Q: Which surface does the antibody Fv cover on this target, an ABM domain-containing protein from the Bacteroidota/Chlorobiota group?
Target: MNRILFQINYDVFPDKREEYIQTIKELESYMRSHTDHNYMVVEDKNKTNSFTEVYILKDEAEFDGMEDEMDDTIYSLTTKILSQYVVDGKTRYSTFYEVN
Starting Fv: VH: DVQLQESGPSLVKPSQTLSLTCSVTGDSNSFLYFSWIRKFPGNRLEYMGYVGLLGKTHYNPSLKSRISITRDTSKNQYYLDLNSVTTEDTATYYCANQYQGYWGQGTLVTVSA VL: DIVLTQSPATLSVTPGNSVSLSCRASQSVGDLLHWYQQKSHESPRLLIKAADMRESGIPSRFSGSGSGTDFTLSINSVETEDFGMYFCQQLQQLPSTFGGGTKLEIK

A: Mainly a helical stretch from F63 to Q84, plus the adjoining loop and strand residues. H: and L: mark the binder's heavy and light chains, each numbered sequentially; unprefixed residues are the target's. All structures and outcomes are computed predictions, with nothing measured in a lab.

Q: Is affinity likely to rise or fall with Y to H at position H:99, Q to R at H:100 and D to L at L:31?

A: Likely to rise, so this becomes the running best. H:H99 gives up tyrosine's hydrogen bond and packing with Y75, keeps T79 and adds L82. H:R100 loses a backbone hydrogen bond to G89 but reaches K90, and L:L31 rests on Q84, which aspartate only grazed. No single edit can be credited.

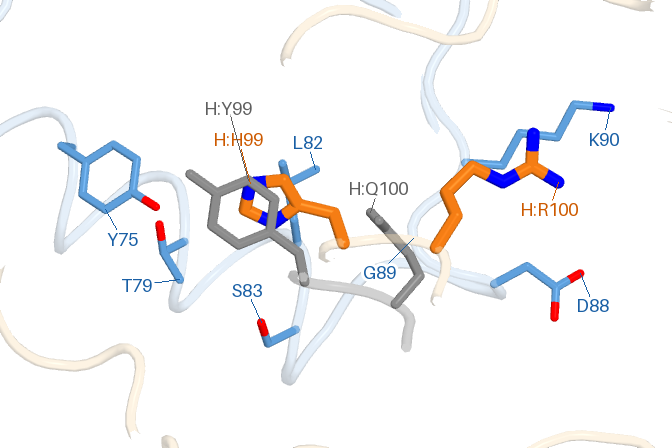
The H:99 and H:100 edits near Y75, T79, L82, G89 and K90, with old side chains gray, new ones orange and target residues blue. Here and below, any dashes link polar atoms that lie close in one sampled model; the description keeps to bonds found in a majority of the models.

Q: How does K to G at position H:56 compare with the running best?

A: Predicted binding is about the same. Packing against E67 goes, but the backbone hydrogen bond to it survives without a side chain.

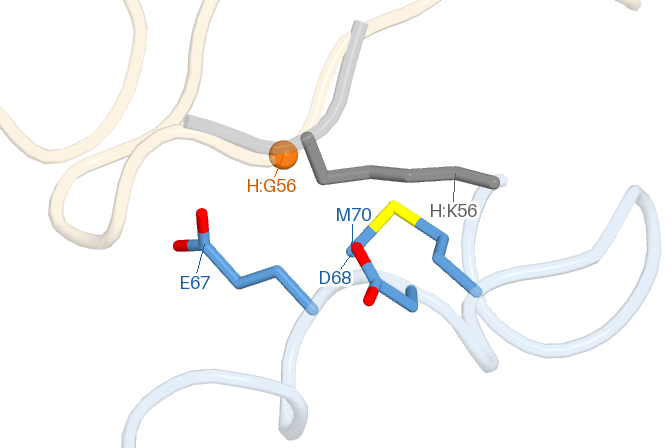
K to G at H:56, beside E67 and D68.

Q: What would you expect from Q to K at position L:93?

A: Probably no change. Neither side chain keeps steady contact with the target.

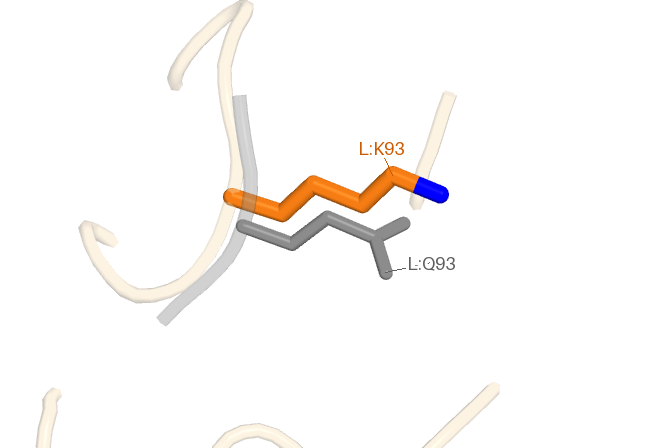
Q to K at L:93, with no target residue close enough to draw.

Q: Does N to Q at position H:29 improve binding?

A: No, the prediction is roughly neutral. Asparagine lies against Y93 and hydrogen-bonds to its backbone, while the longer glutamine merely brushes it, so those contacts seem dispensable.

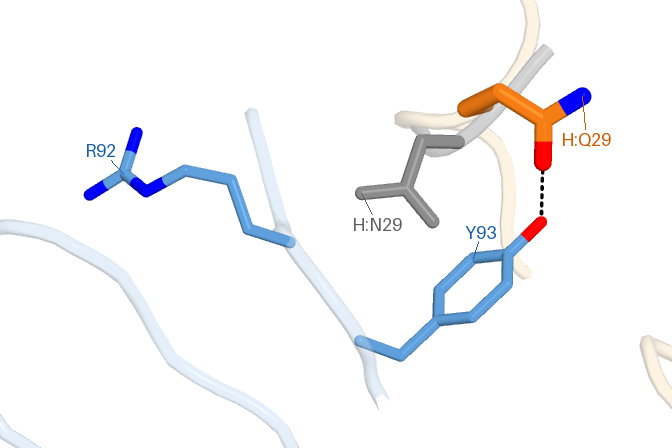
N to Q at H:29, near R92 and Y93.

Q: Is affinity likely to rise or fall with L to N at position H:32, Y to K at H:50 and R to L at H:100?

A: Likely to fall sharply. H:N32 keeps Y93 but loses I8 and T91, H:K50 hardly reaches Y75, and H:L100 loses K90. Replacing hydrophobic packing with polar groups may be costly, though this step cannot separate the edits.

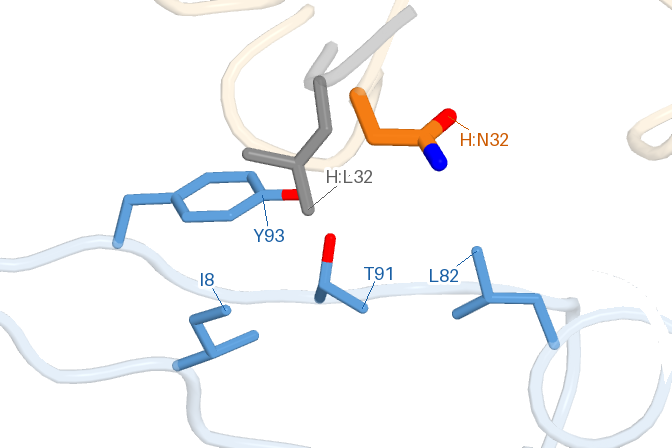
L to N at H:32, among I8, L82, T91 and Y93.

Q: How does Y to F at position H:33 compare?

A: It is predicted to bind more tightly and becomes the running best. Tyrosine packs against M70 alone; phenylalanine adds Y75, T78 and L82. Without the hydroxyl, the ring probably settles better into this largely nonpolar patch.

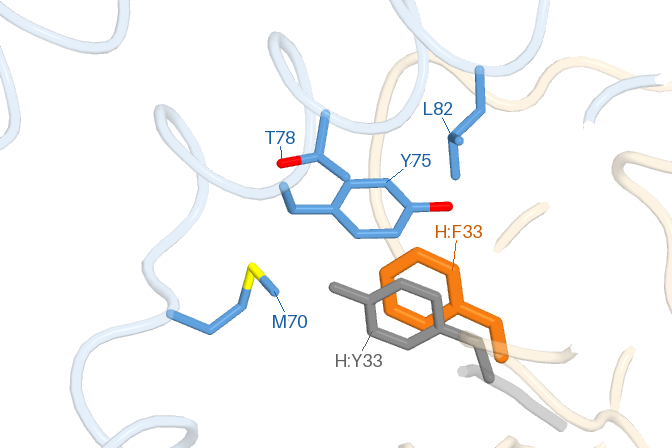
Y to F at H:33, among M70, Y75, T78 and L82.

Q: What would you expect from L to Y at position H:53, H to Y at H:99 and L to K at L:91?

A: Probably much weaker binding. H:Y53 retains leucine's contacts with F6, Y93 and E67, H:Y99 adds a hydrogen bond to T79, and L:K91 leans on T79. However, H:F33 loses T78 and L82, and L:Q92 loses its hydrogen bond to S76. The larger side chains may disturb their neighbours.

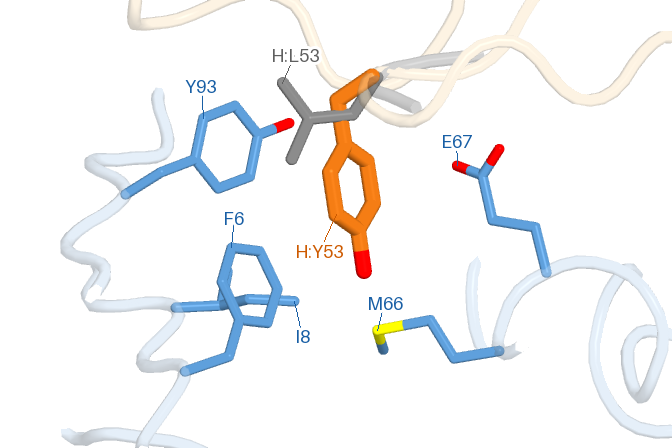
L to Y at H:53, near F6, E67 and Y93.

Q: Do L to P at position H:32, G to K at H:52 and L to G at L:31 improve binding?

A: No, predicted binding worsens. H:K52 gains packing on E67 and M70, but H:P32 and L:G31 largely withdraw from L82 and Q84, respectively, and H:F33 loses M70 and T78. Removing both leucines may outweigh the new contacts.

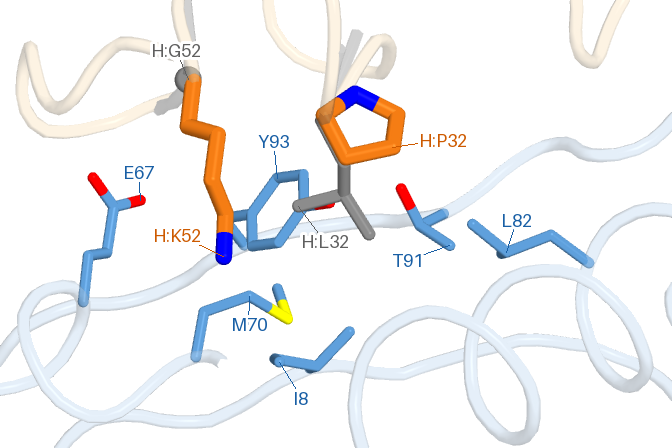
L to P at H:32 and G to K at H:52, near E67, M70 and L82.

Q: Is affinity likely to rise or fall with D to E at position H:27, L to K at L:32 and L to M at L:91?

A: Likely to fall sharply. The variant has no reliable predicted placement, so its contacts are unknown. L:L32 ordinarily covers T79, K80 and Q84, and a lysine there might repel K80, but that is conjecture.

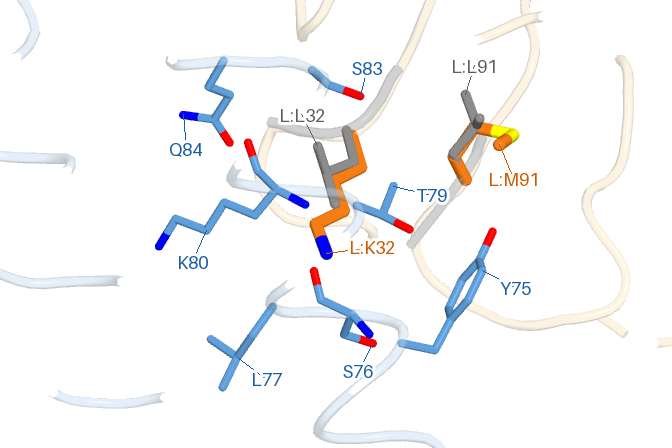
L to K at L:32 and L to M at L:91, overlaid on the earlier design's pose near Y75, T79, K80 and Q84.

Q: How does K to G at position H:56 compare on the current running best?

A: Predicted binding again holds. This time a salt bridge to D68 disappears too, while the backbone bond to E67 remains, suggesting the side chain contributes little.

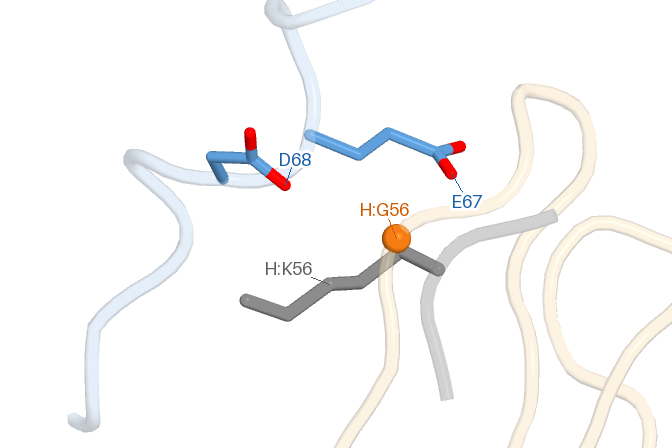
K to G at H:56, next to E67 and D68.

Q: What would you expect from Y to F at position H:50?

A: Probably no change. Phenylalanine sits against Y75, which tyrosine only skims, but the closer contact brings no evident benefit.

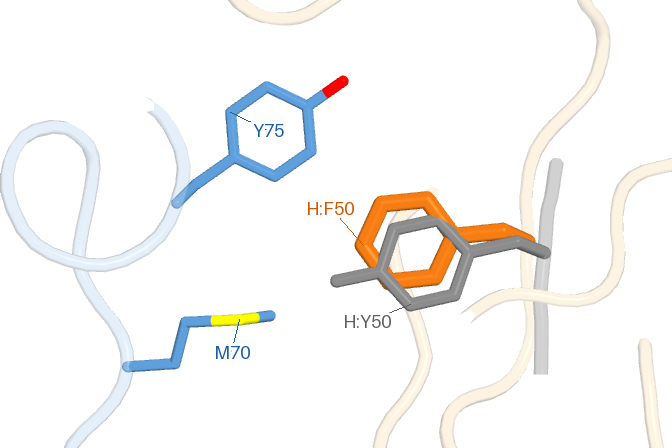
Y to F at H:50, near M70 and Y75.

Q: Does D to K at position H:27 improve binding?

A: No, it is predicted to weaken it. Aspartate lightly touches K90, whereas lysine makes no lasting contact. The charge reversal plausibly turns attraction to K90 into repulsion.

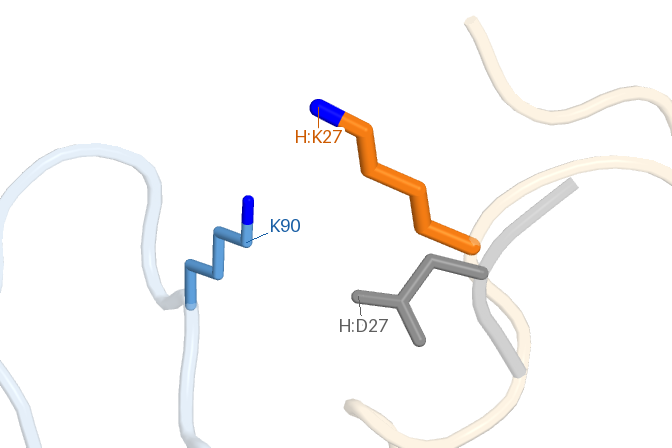
D to K at H:27, near K90.

Q: Is affinity likely to rise or fall with K to R at position L:49?

A: Likely neither. This framework lysine skirts several residues from L82 to G89; arginine settles against S83 and keeps the same charge.

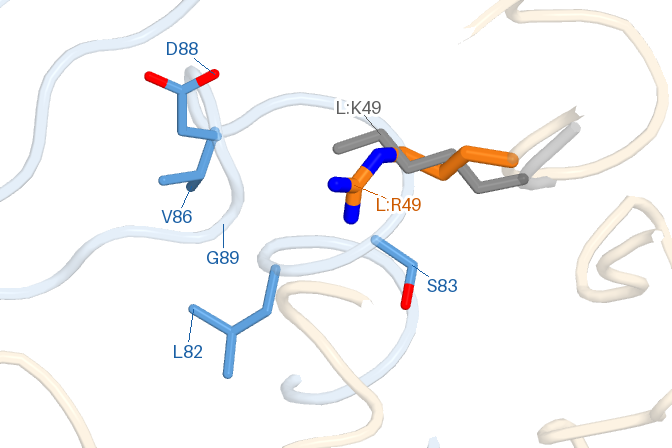
K to R at L:49, near S83, V86 and D88.

Q: How does M to Q at position L:53 compare?

A: It is expected to bind about as well. Packing against F13 and Q84 gives way to a hydrogen bond with Q84's backbone, apparently an even trade.

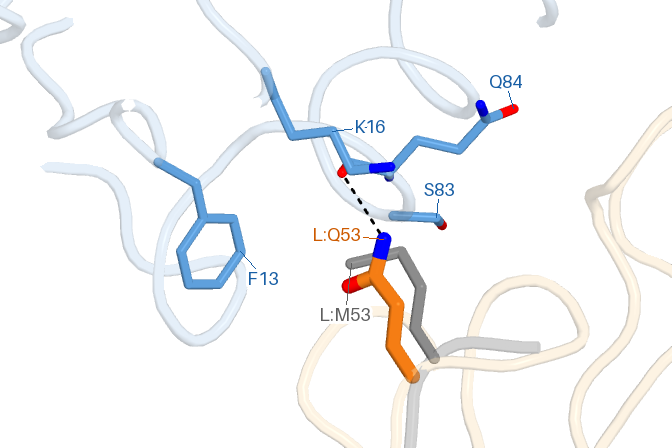
M to Q at L:53, near F13 and Q84.

Q: What would you expect from A to V at position L:50?

A: Probably weaker binding. Valine adds S83 to alanine's contact with Q84, but L:L32 loses Q84. The branched side chain may crowd a snug spot.

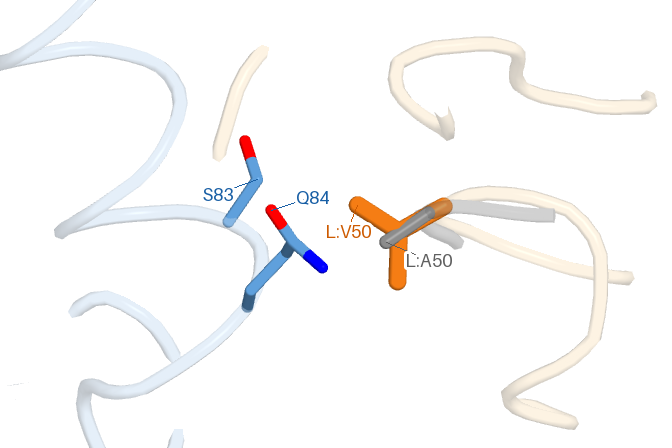
A to V at L:50, beside S83 and Q84.

Q: Does G to L at position H:52 improve binding?

A: Yes, in the prediction, making it the running best. Glycine scarcely meets E67, whereas leucine packs against E67 and M70, probably filling a gap. H:F33 loses M70, and L:L91 gains a backbone hydrogen bond to Y75. Lysine reached the same pair earlier, but its accompanying edits prevent a fair comparison.

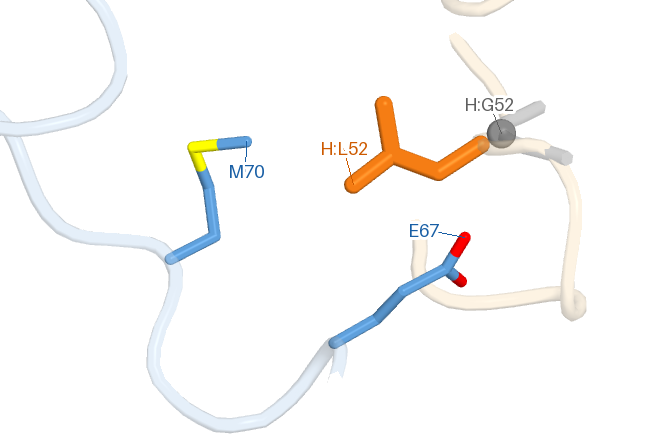
G to L at H:52, beside E67 and M70.

Q: Which design is best overall?

A: That one, predicted to bind far better than the start, with a confidently modelled interface. It carries H:F33, H:L52, H:H99, H:R100 and L:L31.
Final Fv: VH: DVQLQESGPSLVKPSQTLSLTCSVTGDSNSFLFFSWIRKFPGNRLEYMGYVLLLGKTHYNPSLKSRISITRDTSKNQYYLDLNSVTTEDTATYYCANQHRGYWGQGTLVTVSA VL: DIVLTQSPATLSVTPGNSVSLSCRASQSVGLLLHWYQQKSHESPRLLIKAADMRESGIPSRFSGSGSGTDFTLSINSVETEDFGMYFCQQLQQLPSTFGGGTKLEIK

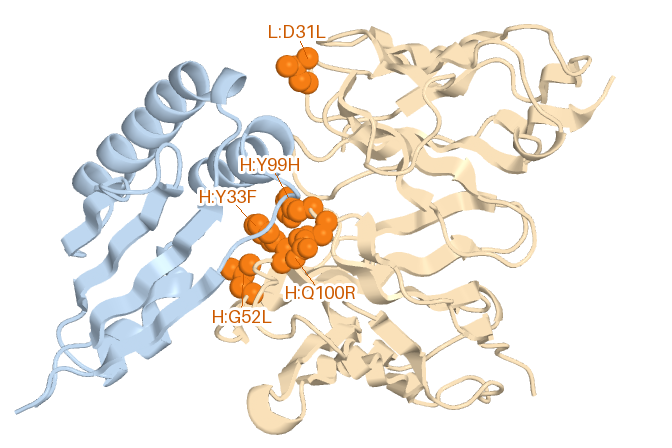
The final complex, with the target pale blue, the binder pale orange and side chains differing from the start as orange spheres.

Q: What does this target want from a binder?

A: The predictions favor nonpolar packing along the helical face: phenylalanine at H:33 against Y75, T78 and L82, and leucine at H:52 against E67 and M70. H:L53 and H:L54 cover F6, Y93, F63 and M66, while the backbone from H:53 to H:56 hydrogen-bonds to E67. H:H99, H:R100 and L:L31 are favored as a set, meeting T79 and L82, G89 and K90, and Q84, respectively.

They also favor aspartate at H:27, which forms a salt bridge with K90 in the final model, and a small alanine at L:50; avoid lysine at the former and valine at the latter. Replacing the leucines at H:32, H:53, L:32 or L:91 looks risky, though each is changed only alongside other edits. H:29, H:56, L:49, L:53 and L:93 tolerate the replacements tried, as H:50 does phenylalanine.